Scientist: The surface to cover is a patch of helices, strands and loops on a PUA domain-containing protein from Thermoprotei.

The target is: MPMRYHYHHISRKDLRELVKISREIFKCSVEEPEEGIVVYGENAKIYIADKTPLVIELGDKERIPAIHLLNKNICPVPYVVIDQGAVPRILNGADVMAPGIIEVSEFKQGDLVGVREPQKRAFIAVGRALMSSQEIMSIRKGKAVKNIHHVGDKIWDIVIEVLMRL

The starting minibinder is: MENFEKYIEEVAPKNRKIFKKLIKKLKELDKVYSKDIERSKELLKEIEEILLDKGLLSPEIRADALIQFSLLLTADIEANPKN

Computed backbone of the complex, before any changes:
């Protein structure tokens, strides 16, 4: 299948800036890469360094870590663990509801949060906290995490297509 | 790949042939992934097409398959960072 998305190599200067974002904003222990590309999706830019997706820049200039990067377990991001029953809904794009959360790390409203499934604790989505971790566990009601990006969405599909081509 | 065969009776009869095809491709991919790049690329593409068709598999089976597929790709990146 031909590539549906444009991409180009980024300069070493821009690559170093991308790594700096990953290290300073997402706190990831990213090694210095040799090369990188930017992939232009429908409403996102996807930055890949040495075949590892690092940063996704959304249409509103919000930056989130790639799910593949989170699953390398080198980023100490705040997270929630959801119950098994909620997993299919999250992978269909639903927001995370507080009653569906079985474990939280420490975080505040507005923080970037990874969403883990309960069996392997794999990250399956990246989102934004709508409630603090304390509020989630005390109130147990309402939307807790806004689902921004999940395994199986359009951004994920672009990443897979590009990785298969490299 | 984990035991997806446990789900076969939960899959609608019209979709069982495609589901068995998915199982076969996942097993083959697990065997060849680091050994045959061209075959691996073909398998990944075919698996992705099946998994992204939301009407083909139940949400639970699709979710389990997507999670395992995502972890396989992550493990490959860790093992072969320059491939």
């Amino acid at each position: 299948m031909p590539m549906r998305y444009h991409y180009h190599h980024i300069s070493r200067k821009d690559l170093r800036e991308l790594v700096k974002i990953s290290r300073e904003i997402f706190k990831c222990s990213v090694e210095e890469p040799e090369e990188g590309i930017v992939v232009y999706g429908e409403n996102a830019k996807i930055y890949i360094a040495d075949k590892t997706p690092l940063v996704i820049e959304l249409g509103d200039k919000e930056r989130i870590p790639a799910i593949h990067l989170l699953n390398k377990n080198i980023c100490p991001v705040p997270y929630v663990v959801i119950d098994q029953g909620a997993v299919p809904r999250i992978l269909n794009g639903a927001d995370v509801m507080a009653p569906g959360i079985i474990e939280v790390s420490e975080f505040k409203q507005g923080d970037l949060v990874g969403v883990r499934e309960p069996q392997k604790r794999a990250f399956i989505a990246v989102g934004r906290a709508l409630m603090s971790s304390q509020e989630i566990m005390s109130i147990r009601k309402g939307k807790a995490v806004k689902n921004i990006h999940h395994v199986g969405d359009k951004i994920w599909d672009i990443v897979i297509e590009v990785l298969m081509r490299l | 790949m984990e035991n997806f065969e446990k789900y076969i009776e939960e899959v609608a009869p019209k979709n069982r042939k495609i589901f068995k095809k998915l199982i076969k491709k996942l097993k083959e991919l697990d065997k060849v992934y680091s050994k045959d790049i061209e075959r691996s690329k073909e398998l990944l593409k075919e698996i992705e097409e099946i998994l992204l068709d939301k009407g083909l598999l139940s949400p639970e089976i699709r979710a389990d398959a997507l999670i395992q597929f995502s972890l396989l790709l992550t493990a490959d990146i860790e093992a072969n960072p320059k491939n």

Colleague: The binder's helix 4 lies across target P88, L91, V151 and W156, with helix 3 alongside. All structures and binding effects here are predicted, and none is measured.

Scientist: Binder loop residue K82 grazes target K51. Should K82Q leave binding intact?

Colleague: Yes, predicted binding is about the same. Q82 finds no lasting partner, and the original contact seems dispensable. The start remains the running best.

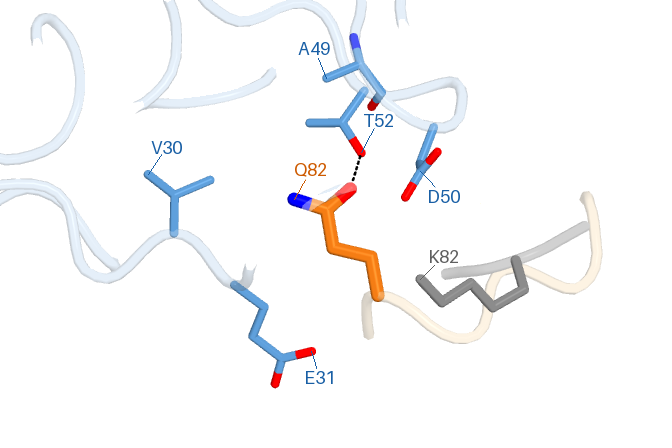
K82Q overlaid on the new pose near target D50 and T52, with the old side chain gray, the new orange and target residues blue. In every panel, a dashed line is a polar contact in that particular model; only those that persist from model to model count as bonds in the text.

Scientist: R62, in binder helix 4, brushes target L91 and G152. Does binding go down with R62Q?

Colleague: Yes, predicted binding falls steeply. The variant has no reliable placement, and arginine's faint contacts don't explain why.

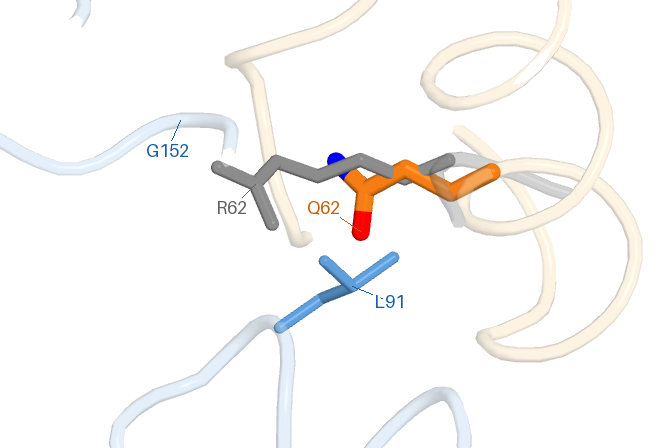
R62Q beside target L91 and G152.

Scientist: Binder loop residue N83 makes a backbone hydrogen bond with target K51. How would you classify N83Q?

Colleague: Roughly neutral for predicted affinity. That bond goes, while binder K41 meets target M164, perhaps compensating.

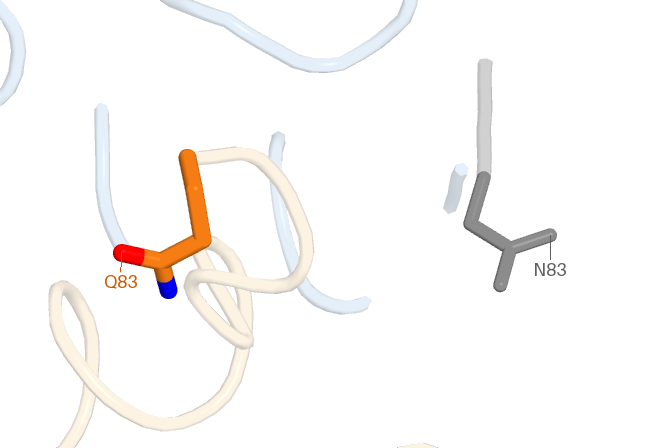
N83Q, with the old binder overlaid on the new pose.

Scientist: K54, in a binder loop, hydrogen-bonds to target N92. Would K54N destabilise the complex?

Colleague: Yes, severely, in the prediction. No dependable arrangement emerges; asparagine may be too short to reach that partner.

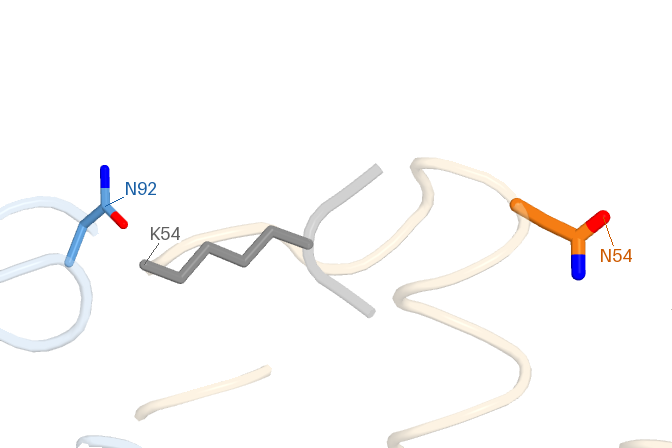
K54N overlaid on the earlier pose, near target N92.

Scientist: Does K54Y, replacing the same hydrogen-bonding lysine, gain or lose affinity?

Colleague: It loses predicted affinity, and its placement is also uncertain. Both replacements remove a positive charge and a long, flexible chain, either of which may matter.

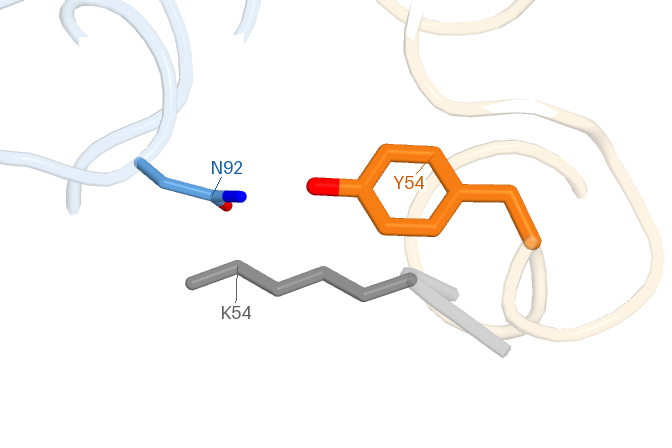
K54Y beside target N92.

Scientist: I77, in binder helix 4, rests on target H68. Should I expect I77Y to change binding?

Colleague: No, modelled binding stays about level. Y77 makes no steady contact, but binder T74 now meets target H68, possibly making up for it.

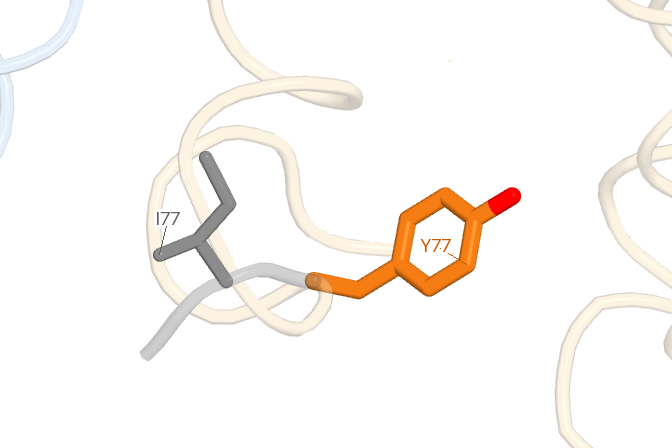
I77Y, with the old binder overlaid on the new pose.

Scientist: In binder helix 4, A63 touches target P88, and L71 touches target K120 and A122. Does binding fall with A63G and L71K together?

Colleague: Yes, it is predicted to fall, with no clear binding position. Glycine may loosen the helix, and lysine may repel target K120, but their effects can't be separated.

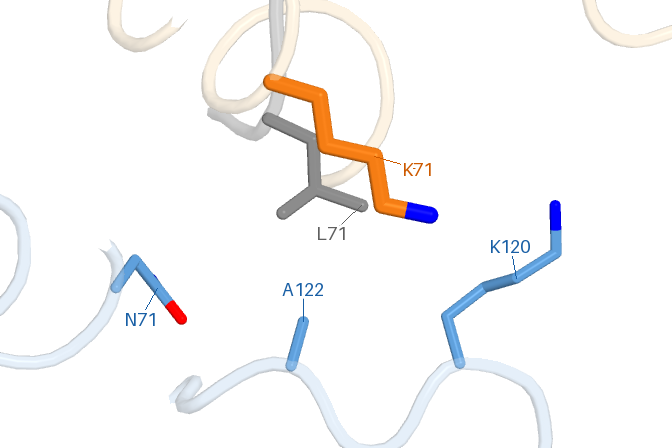
L71K among target N71, K120 and A122.

Scientist: E48, in binder helix 3, lies against target I160 and near D157. How would you classify E48H against the start?

Colleague: Strongly affinity-enhancing, by prediction. H48 contacts both target residues, probably relieving repulsion between two negative charges. Binder K41 and K45 also reach target M164, and K41 hydrogen-bonds to target L166's backbone, although some contacts go, including binder K54's bond. This becomes the running best.

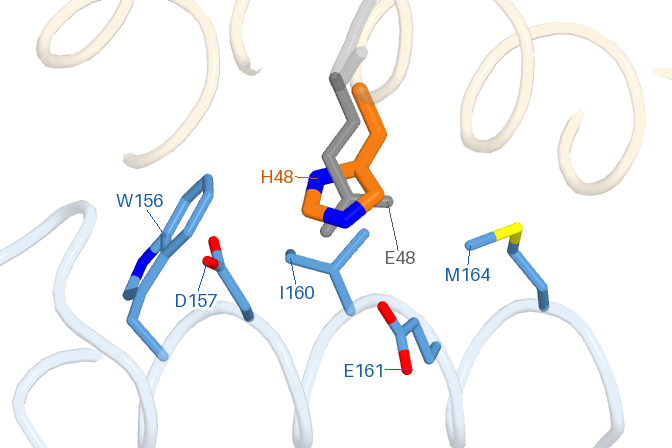
E48H near target W156, D157 and I160.

Scientist: P59, in binder helix 4, skims target P88. Does adding P59L gain or lose affinity?

Colleague: It loses predicted affinity. Leucine only brushes target P88 and N92, and binder K41 leaves target M164. Proline may better suit the helix's beginning.

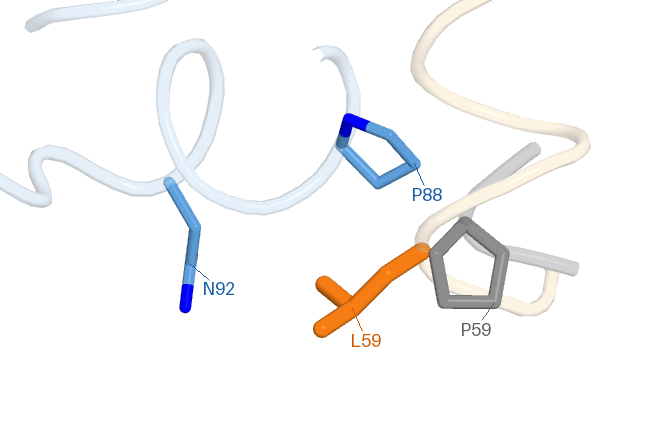
P59L beside target P88 and N92.

Scientist: In binder helix 4, A63 now grazes target V87, P88 and L91, while D76 forms a salt bridge with target K72. Would A63Y with D76Q change binding?

Colleague: Yes, much for the worse, as modelled. Y63 presses on target P88 and L91, the salt bridge disappears, and helix 3 loses contacts with target D157 and M164. Crowding, the lost charge or both could be responsible.

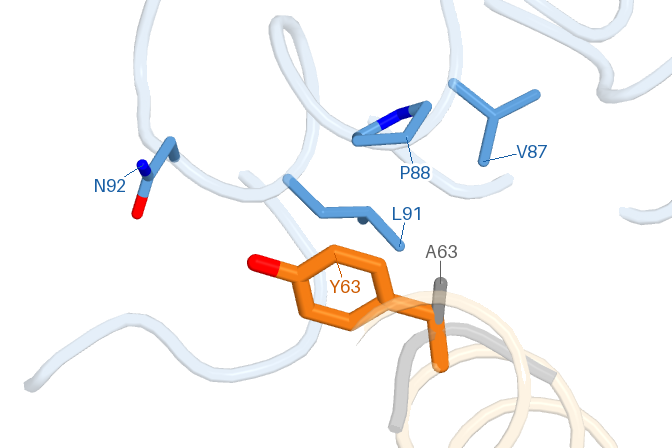
A63Y among target V87, P88, L91 and N92.

Scientist: Binder L44, in helix 3, touches target L163 and M164; binder Q68, in helix 4, hydrogen-bonds to target K120. Does binding drop with L44H and Q68G?

Colleague: Yes, predicted binding drops. H44 retains only target M164, and G68 loses the bond. A polar ring may suit that oily patch poorly, but neither mutation is isolated.

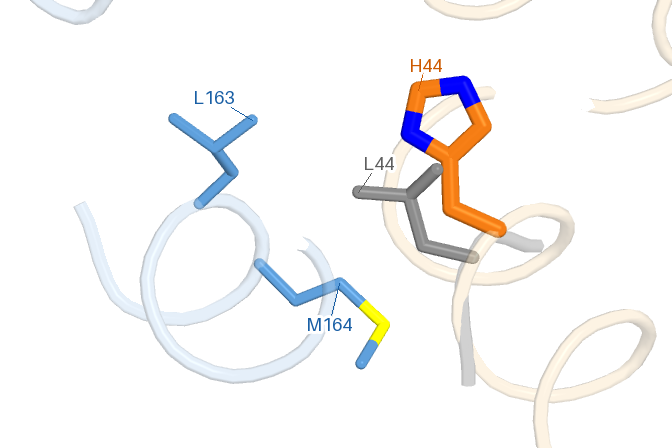
L44H beside target L163 and M164.

Scientist: Binder K41, in helix 3, touches target M164 and bonds to L166's backbone; binder E60, in helix 4, touches target P88. How would you classify K41L with E60M?

Colleague: Affinity-reducing, in the prediction. M60 keeps its partner, while L41 merely skims target M164. Leucine's side chain cannot make the hydrogen bond, a plausible cost, though E60M may contribute.

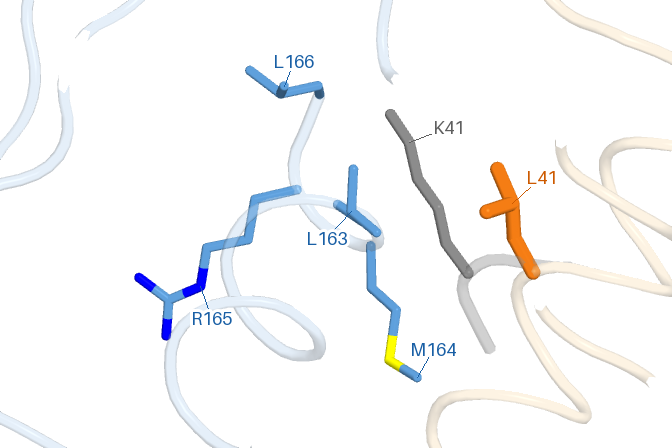
K41L near target M164 and L166.

Scientist: F69, in binder helix 4, sits against target W156 and I160. Would F69I destabilise the complex?

Colleague: Yes, a large destabilisation is predicted. I69 hardly reaches target W156, suggesting that the broad aromatic ring supplies packing isoleucine cannot.

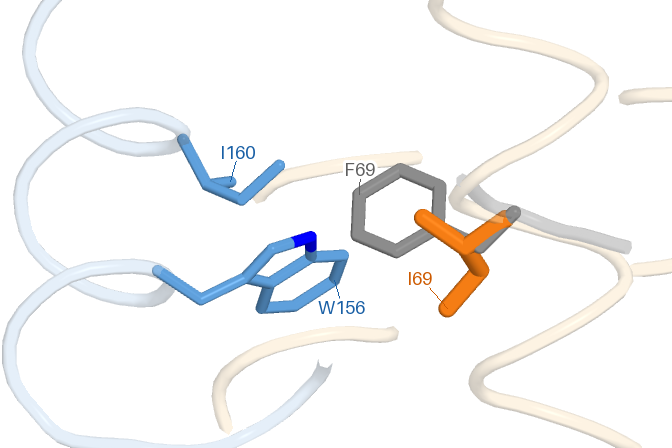
F69I beside target W156 and I160.

Scientist: L73, in binder helix 4, lightly touches target H68 and I160. Does L73V gain or lose affinity?

Colleague: It gains predicted affinity. V73 nestles against both, binder T74 hydrogen-bonds to target H68, and binder I77 reaches target L163. The smaller side chain may let the helix settle closer. The running best now carries E48H and L73V.

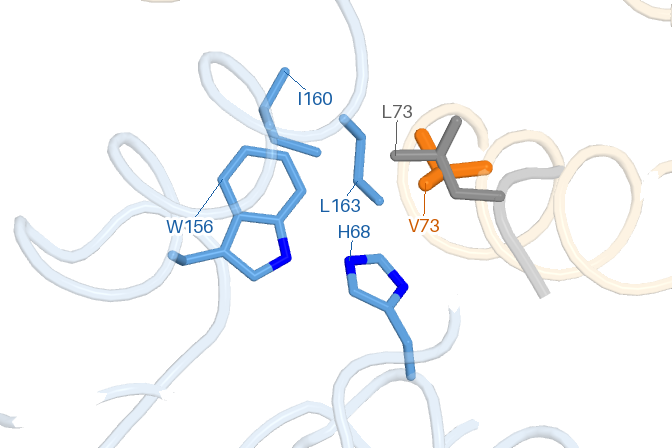
L73V among target H68, W156, I160 and L163.

Scientist: S70, in binder helix 4, contacts target V151. Should S70N leave binding intact?

Colleague: Yes, computed binding is about unchanged. N70 adds hydrogen bonds to target H68 and W156, but binder E2 loses its salt bridge with target K120. That loss, or the cost of burying polar atoms, may offset the gain. Serine stays.

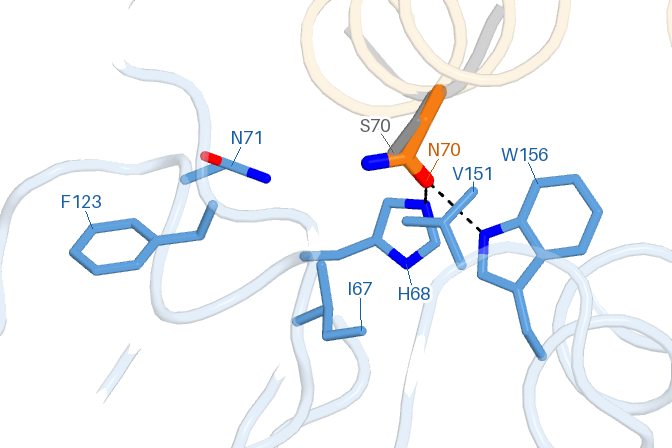
S70N near target H68, V151 and W156.

Scientist: Binder loop residue P81 brushes target D50 and K51. Does binding go down with P81A?

Colleague: No, it is predicted to stay about level. A81 just grazes target D50 and T52, so the position seems peripheral. Proline stays.

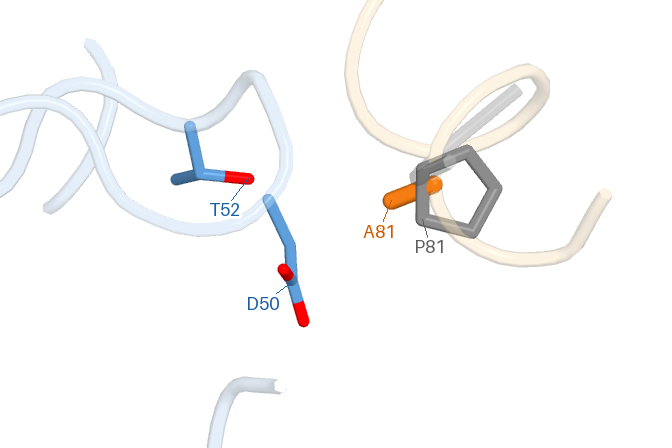
P81A beside target D50 and T52.

Scientist: Binder L44 touches target M164, while binder D76 now lacks a steady partner. How would you classify L44I with D76F?

Colleague: Affinity-enhancing, by prediction. I44 and F76 both meet target M164, from helices 3 and 4, although binder F69 leaves target I160. Enclosing the methionine in nonpolar side chains may help, but neither mutation earns the credit alone. Both are kept.

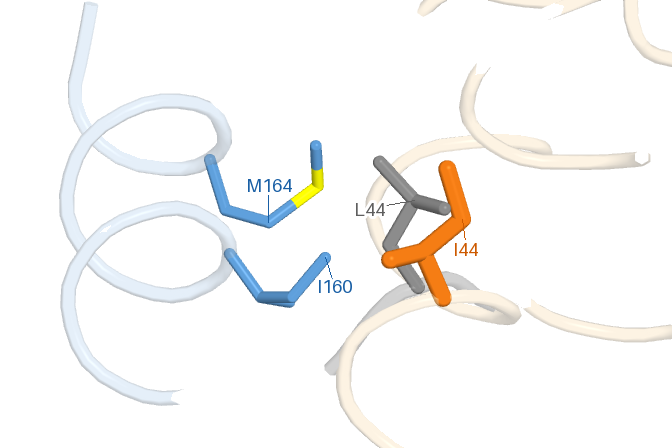
L44I near target I160 and M164.

Scientist: Which design ranks highest overall?

Colleague: The one with L44I, E48H, L73V and D76F. Its predicted binding is far better than the start's, and its interface is confidently modelled.

Its sequence is: MENFEKYIEEVAPKNRKIFKKLIKKLKELDKVYSKDIERSKELIKEIHEILLDKGLLSPEIRADALIQFSLLVTAFIEANPKN

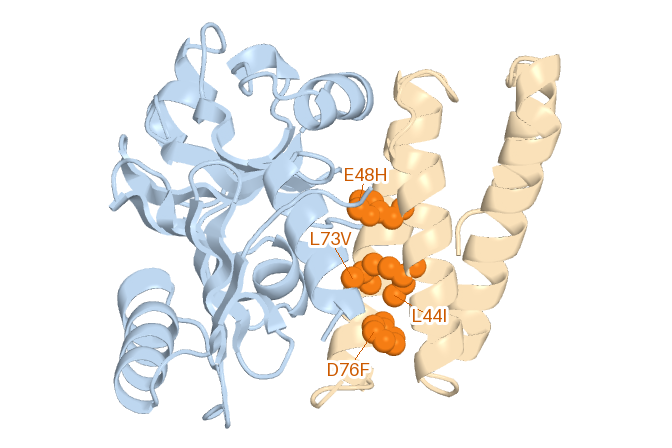
The final complex, with the target pale blue, the binder pale orange and the mutated side chains as orange spheres.

Scientist: What does this target want from a binder?

Colleague: The predictions favor a largely nonpolar face on helix 4. Binder L66 covers target V151 and W156, binder I67 meets target L91 and I124, and binder L71 meets target A122. They also favor aromatic F69 against target W156 and compact V73 against target H68 and I160.

On helix 3, they favor histidine over glutamate at 48, beside target D157. Nonpolar binder residues at 44 and 76 appear to suit target M164, with binder K41 bonding to the backbone nearby.

Keep binder K54, P59 and R62, even though their contacts look modest. Avoid shrinking F69, and be wary of glycine or bulk at 63 and lysine at 71, though that evidence comes from paired mutations. Extra hydrogen bonds at 70 and the substitutions in the binder's tail bring little predicted benefit.